The target was a bacterial rhodanese domain-containing protein, with this sequence: MVARKTIDELLAQARAGLVRVGPHEARDAIRGGALLIDIRSESQRAADGIVPDAIWFARNVLEWRCDPSCEARDDRVGGLERRLIVMCDAGYQSSLGAATLQQLGFASATDLVGGFQAWRAAGLQVAALVETSETR

The binder was a nanobody, numbered here sequentially along its chain, and it started as: EVQLVESGGGLVQAGGSLRLSCVASGISISKYGYAWYRQPPGNERDWVATIFEDLLFYADSVKGRFTVSRDNAKNTLYLQMNSLEPEDTATYYCWDAYRKIWGQGTLVTVSS

Modelled complex:
């Protein structure tokens, strides 16, 4: 059997390079110019709502929407110096995403500890998604 | 019916300690997010601390002095407040983030 890494080992490796933020730290960072990126699925957003100040890139397209060399890049991301904060539902896959964004050159990229669920549990603002039939 | 009832408030001298309790009924507190807020006289409610699963978050103004915890067997949330300052004077509320339900509040007065 060949040596492999478990998902917990991959998460630990990813998080070693991140300065992760809690919900209120993230809110303050957004007020200071950081970008919160919601990577949850359409169904999660429809079921639980959204963070109004976040932009949305589904996890499966995150890197292509951010990479400066990619034609699909979204201009709202800004330059490589921008602090990007990735938010998934519970704060796991966002750590993998944030680590990959650092490899793309976003040296300050990180993720939200506890994800959307911790944001909501902290009492921070959420809003309903307008229409669940929209496609991406 | 879900209810949250805070207790443990009172008058305390600066530098002292209090422990607040929030007893939940009609729901188990083991899975959902719960927060403590406080409302100083004449001001809006300010966030103090959040407990969600094993995650704990604190406002900068209370880090190192306050500790949130829960006892699932008693279905009770706690806020241990140490090194109290007059600026901690407020009515303290617990909050069920999932059902968006507030408790009635318990008054803490810190005198100098």
């Amino acid at each position: 059997m060949v040596a492999r890494k478990t998902i917990d080992e991959l998460l630990a490796q990813a998080r070693a390079g991140l300065v992760r933020v809690g919900p209120h730290e993230a809110r303050d960072a957004i007020r200071g110019g950081a970008l919160l990126i919601d990577i949850r699925s359409e169904s999660q957003r429809a079921a639980d709502g959204i963070v109004p100040d976040a932009i949305w890139f589904a996890r499966n397209v995150l890197e292509w929407r951010c990479d400066p060399s990619c034609e699909a890049r979204d201009d709202r991301v800004g330059g490589l110096e921008r602090r990007l904060i990735v938010m998934c539902d519970a704060g796991y896959q966002s750590s993998l995403g944030a680590a990959t964004l650092q490899q793309l050159g976003f040296a300050s990229a990180t993720d939200l500890v506890g994800g959307f669920q911790a944001w909501r549990a902290a009492g921070l603002q959420v809003a309903a998604l307008v229409e669940t039939s929209e496609t991406r | 019916e879900v209810q949250l009832v805070e207790s443990g408030g009172g008058l305390v001298q600066a530098g002292g300690s209090l422990r607040l309790s929030c007893v939940a009924s009609g729901i188990s507190i083991s899975k959902y997010g719960y927060a403590w807020y406080r409302q100083p006289p004449g001001n809006e409610r300010d966030w103090v601390a959040t407990i969600f699963e094993d995650l704990l978050f604190y406002a900068d103004s209370v880090k190192g002095r306050f500790t949130v915890s829960r006892d699932n067997a008693k279905n009770t949330l706690y806020l241990q407040m140490n090194s109290l300052e007059p600026e901690d004077t407020a009515t303290y509320y617990c909050w069920d983030a999932y059902r968006k339900i507030w408790g009635q509040g318990t008054l803490v007065t810190v005198s100098s």

The site on the target comprised Pro23, His24, Gln117, Ala118, Arg120, Ala121 and Ala122 in helices, and Gly22, Val113, Gly114, Gly123 and Val126 in loops. Every structure and outcome here came from a computer model, and none was checked by measurement.

We began with p.Gly33Ile in the nanobody's CDR1. The starting design had no reliable pose, so Gly33 had no known partners. The substitution weakened the predicted association with the target and was dropped. The pose stayed uncertain, leaving no contacts to explain why.

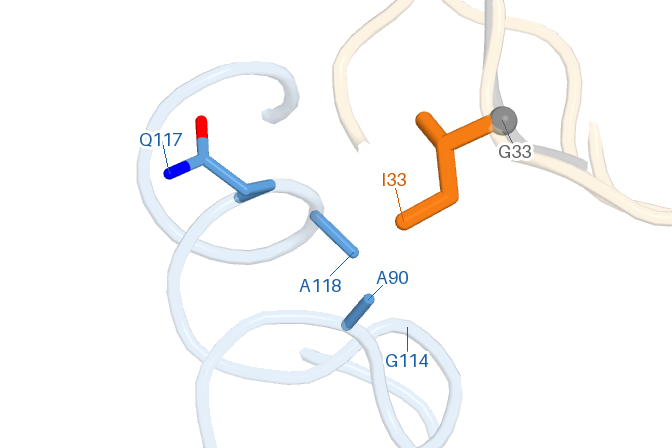
The p.Gly33Ile site, superimposed near target Ala90, Gly114, Gln117 and Ala118, with the old side chain gray, the new one orange and the target blue. Dashes in these pictures mark polar contacts in a single prediction; the description keeps to bonds found in a majority of the models.

The second trial paired p.Glu53Gln in CDR2 with p.Tyr98Lys in CDR3, again with no defined contacts to lose. This variant was a stronger predicted binder and became the best design so far. It had a credible pose, yet neither new residue touched the target steadily. The pair made the nanobody more positive, but the contacts did not explain the gain.

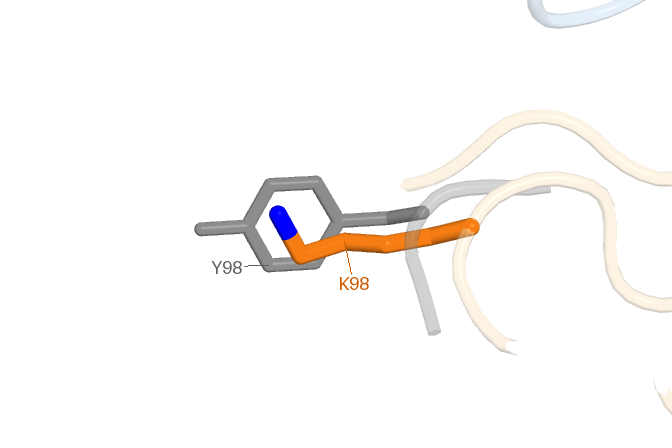
The p.Tyr98Lys site, with no target residue near enough to draw.

Next came p.Phe52Thr in CDR2, where the phenylalanine lay against target Gln117, Ala118 and Ala121. The predicted effect was strongly unfavorable, and we kept Phe52. With threonine, the model could no longer place the nanobody reliably. Alanines leave a helix surface open to a broad ring, and a small polar side chain probably could not cover it.

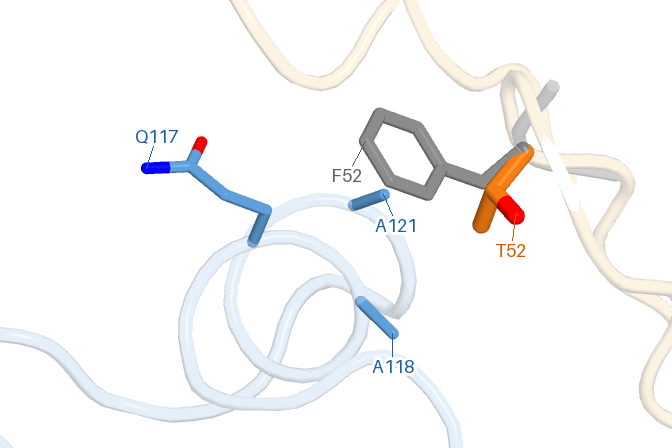
The p.Phe52Thr site, superimposed beside target Gln117, Ala118 and Ala121.

We then combined p.Thr50Ile in CDR2 with p.Trp95Thr in CDR3. Thr50 rested on target Ala122, and Trp95 on Gly123. Affinity was estimated to be far lower than that of the best design so far, so both were discarded. No dependable pose remained. Crowding at 50 or the loss of a ring at 95 could have been responsible.

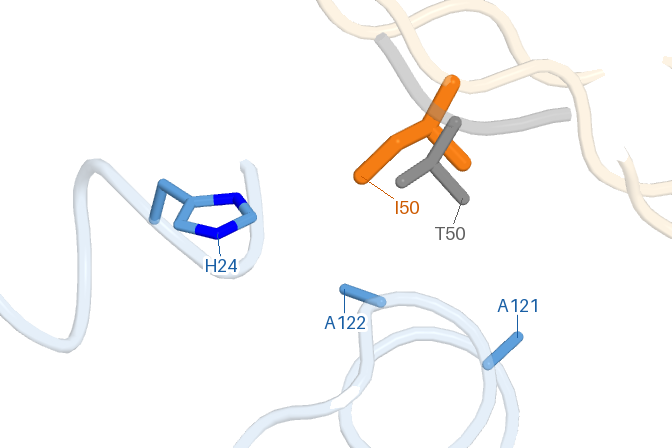
The p.Thr50Ile site with target His24, Ala121 and Ala122.

In CDR3, p.Ala97Gly removed a methyl group that sat against target Ala121. The model suggested that this would improve binding, and we carried it forward. Gly97 only grazed Arg120 and Ala121, while the nanobody's Ala35 gained contact with Ala122. Its Phe52 lost contact with Ala121, and its Lys63 lost a salt bridge to target Glu25. Glycine's small size or flexibility may have let the nanobody settle more comfortably.

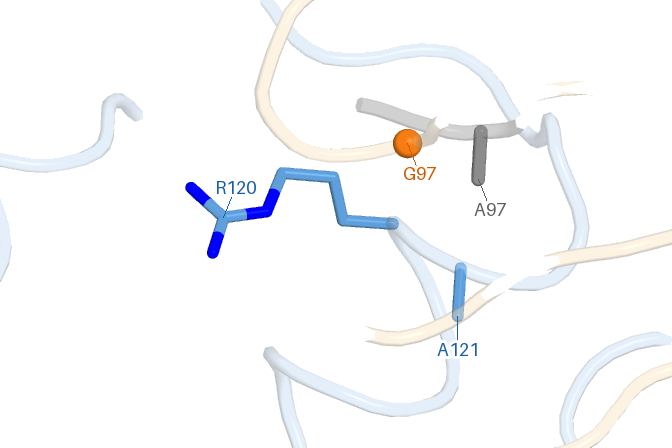
The p.Ala97Gly site with target Arg120 and Ala121.

Back in CDR2, we tried p.Leu55Pro with p.Phe57Ile. Leu55 touched target Val113, and Phe57 spanned Gly22, Pro23, Val113 and Ala118. Relative to the best design so far, the pair greatly weakened the predicted association and was rejected. The pose became uncertain. Proline may have distorted the loop, or isoleucine may have covered too little of this nonpolar patch.

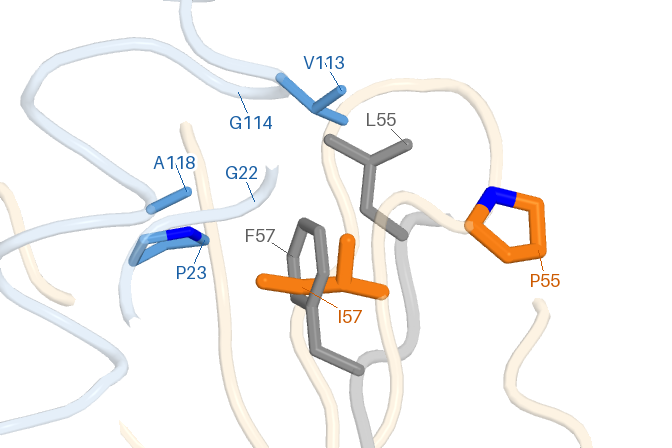
The p.Leu55Pro and p.Phe57Ile sites with target Gly22, Pro23, Val113, Gly114 and Ala118.

The seventh trial restored starting residues through p.Gln53Glu and p.Lys98Tyr. Gln53 had no steady partner, and Lys98 now lay near target Arg120, which is also positive. The variant was a much weaker predicted binder, so Gln53 and Lys98 stayed. Glu53 found no steady partner either, while Tyr98 packed against Arg120. Replacing an apparent repulsion with packing looked attractive, so these contacts did not account for the loss.

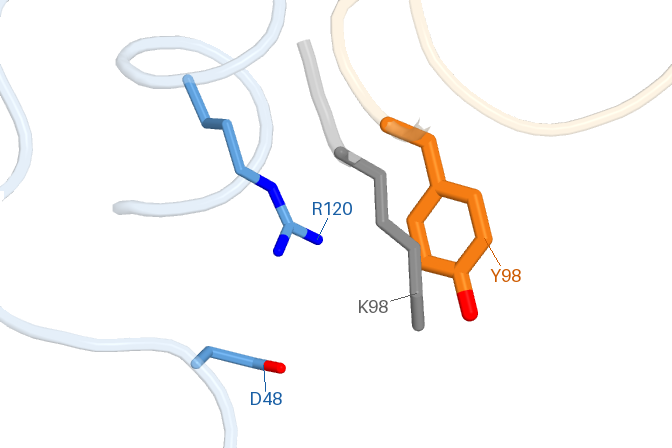
The p.Lys98Tyr site with target Asp48 and Arg120.

Then came p.Tyr34Met in CDR1 with p.Gly97Tyr. Tyr34 just brushed target Ala121, and Gly97 brushed Arg120 and Ala121. The computed effect was highly unfavorable, and neither was kept. The nanobody lost its defined pose. A large ring at 97 may have lacked room, though the methionine could have contributed.

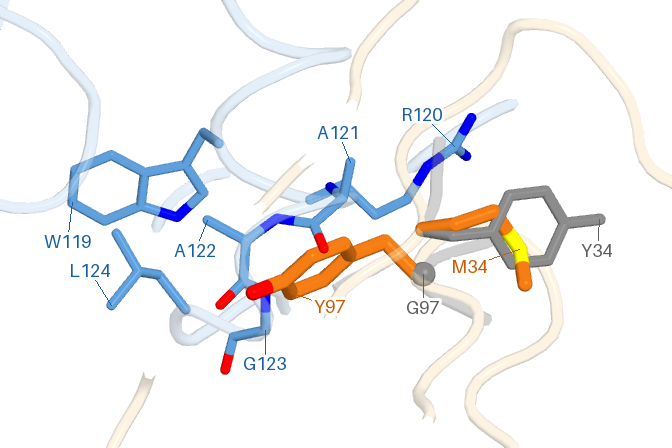
The p.Tyr34Met and p.Gly97Tyr sites, superimposed beside target Trp119 through Leu124.

At the same lightly touching positions, we tried p.Tyr34Phe with p.Gly97Asn. Estimated affinity fell far below that of the best design so far, and we set the pair aside. Phe34 made no steady contact. Asn97 packed on Ala121 and hydrogen-bonded to the target backbone at Arg120, Ala121 and Gly123. However, the nanobody's Ala35 lost contact with Ala122, its Tyr37 lost a hydrogen bond to that residue's backbone, and Lys98 was no longer near Arg120. The new bonds probably came at the cost of a better overall fit.

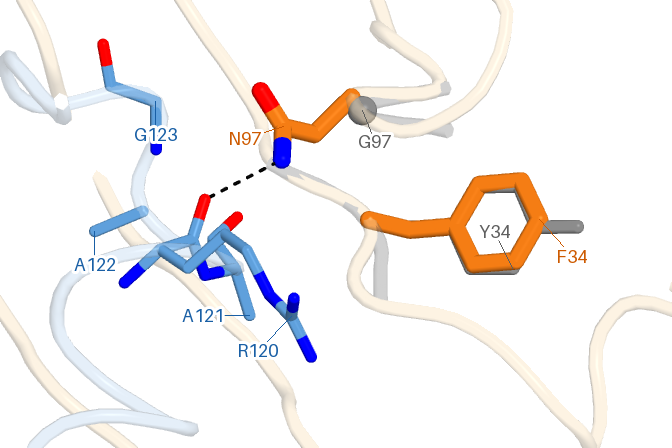
The p.Tyr34Phe and p.Gly97Asn sites, superimposed beside target Arg120 through Gly123.

The tenth trial joined p.Trp95Met and p.Gly97Glu, replacing the ring on target Gly123 and the glycine beside Arg120 and Ala121. The model indicated that binding would be severely compromised, so both were dropped. No reliable pose emerged, despite the possible attraction between glutamate and Arg120. Added bulk at 97 or the missing ring at 95 might explain this.

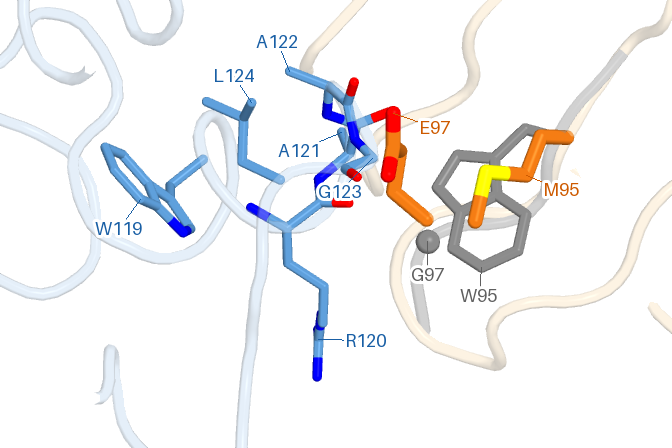
The p.Trp95Met and p.Gly97Glu sites, superimposed beside target Trp119 through Leu124.

With p.Phe52Tyr, we added a hydroxyl to the ring lying on target Gln117 and Ala118. This left the predicted association about the same, and Phe52 remained. Tyrosine packed against the same residues. Set beside the threonine result, this suggested that the ring mattered and the hydroxyl added little.

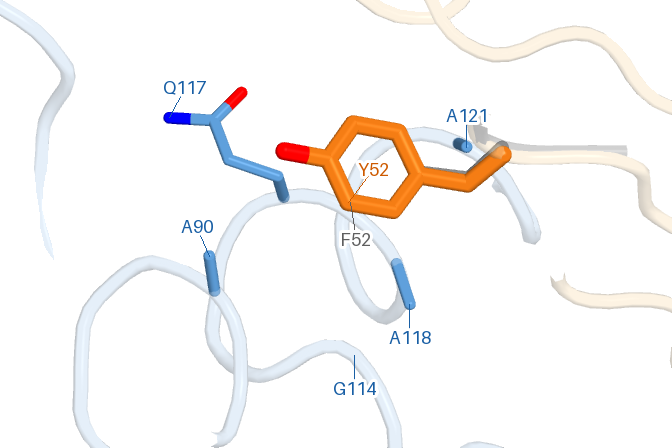
The p.Phe52Tyr site with target Ala90, Gly114, Gln117, Ala118 and Ala121.

Next, p.Tyr34Leu accompanied p.Leu55Phe. Tyr34 skimmed target Ala121, and Leu55 rested on Val113. The variant was a weaker predicted binder and went no further. Leu34 still skimmed Ala121, and Phe55 reached Gly114 as well as Val113, but the nanobody's Ala35 came away from Ala122. Either substitution might have nudged it out of position.

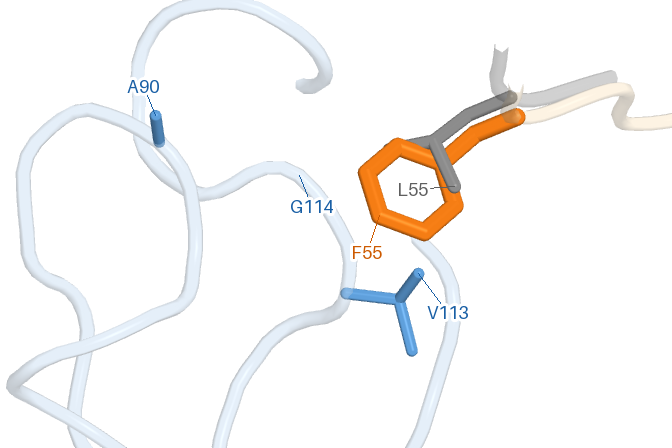
The p.Leu55Phe site with target Ala90, Val113 and Gly114.

We then tried p.Lys98Arg, at the lysine near target Arg120. Its predicted effect was unfavorable, so lysine stayed. Arg98 packed against Arg120 while remaining close to its like charge. Since charge was preserved, the difference perhaps lay in accommodating arginine's broader tip.

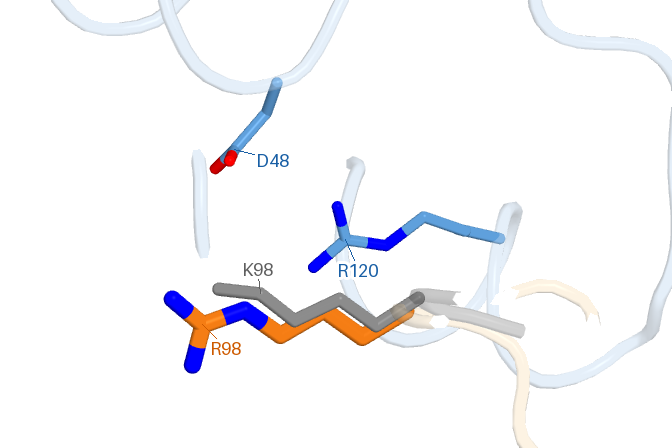
The p.Lys98Arg site with target Asp48 and Arg120.

On its own, p.Gly97Ile placed a branched side chain where glycine had grazed target Arg120 and Ala121. Affinity was estimated to be much lower than that of the best design so far, and glycine was retained. The pose could no longer be defined. This isolated substitution supported the inference that position 97 had little room to spare.

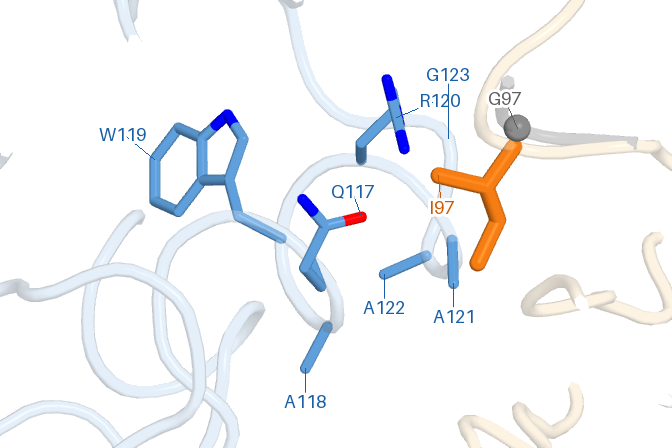
The p.Gly97Ile site, superimposed beside target Gln117 through Gly123.

We also combined p.Tyr34Ala with p.Trp95His, shrinking the side chains that brushed target Ala121 and packed on Gly123. The model suggested that binding would be greatly improved, and both were kept. Ala34 and His95 touched those same residues only faintly. Elsewhere, the nanobody's Phe52 regained Ala121, and its Lys100 formed a hydrogen bond to the backbone of target Val126. Less bulk may have allowed a snugger fit, but neither substitution could be credited alone.

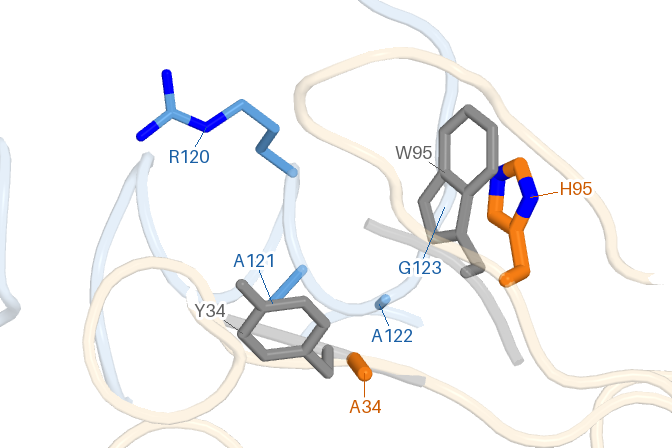
The p.Tyr34Ala and p.Trp95His sites with target Arg120 through Gly123.

That variant was the best overall, with a confidently modelled interface and far better predicted binding than the start. It carried p.Tyr34Ala, p.Glu53Gln, p.Trp95His, p.Ala97Gly and p.Tyr98Lys, and its sequence was: EVQLVESGGGLVQAGGSLRLSCVASGISISKYGAAWYRQPPGNERDWVATIFQDLLFYADSVKGRFTVSRDNAKNTLYLQMNSLEPEDTATYYCHDGKRKIWGQGTLVTVSS

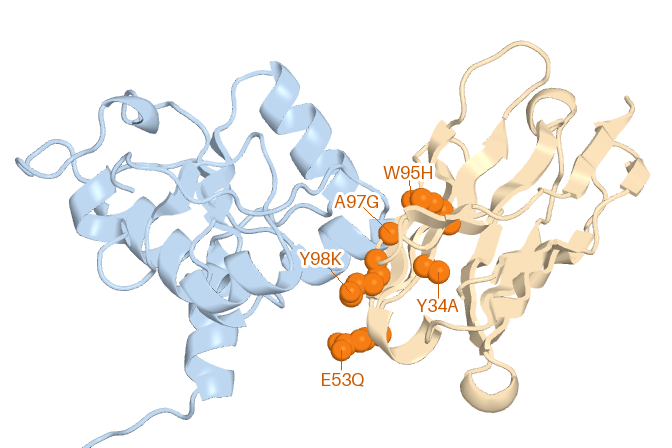
The final complex, with the target pale blue, the nanobody pale orange and side chains that differ from the start as orange spheres.

So what did this target want? The predictions favored nonpolar cover from CDR2: an aromatic ring at 52 over target Gln117, Ala118 and Ala121, Leu55 on Val113, and Phe57 across Gly22, Pro23, Val113 and Ala118. The nanobody's small Ala35 and Thr50 sat against target Ala122, and its framework Trp47 lay on His24. Its Tyr37 and Lys100 supplied hydrogen bonds to the target backbone at Ala122 and Val126, although these framework and CDR3 contacts, like Ala35, were never tested by substitution.

Around target Arg120 through Gly123, the predictions favored compactness: glycine at 97, and alanine at 34 together with histidine at 95. They also preferred Gln53 with Lys98, despite the nearby positive charge. They argued against losing the ring at 52, adding bulk at 97, placing arginine at 98, and gaining local contacts at the expense of the fit around Ala122.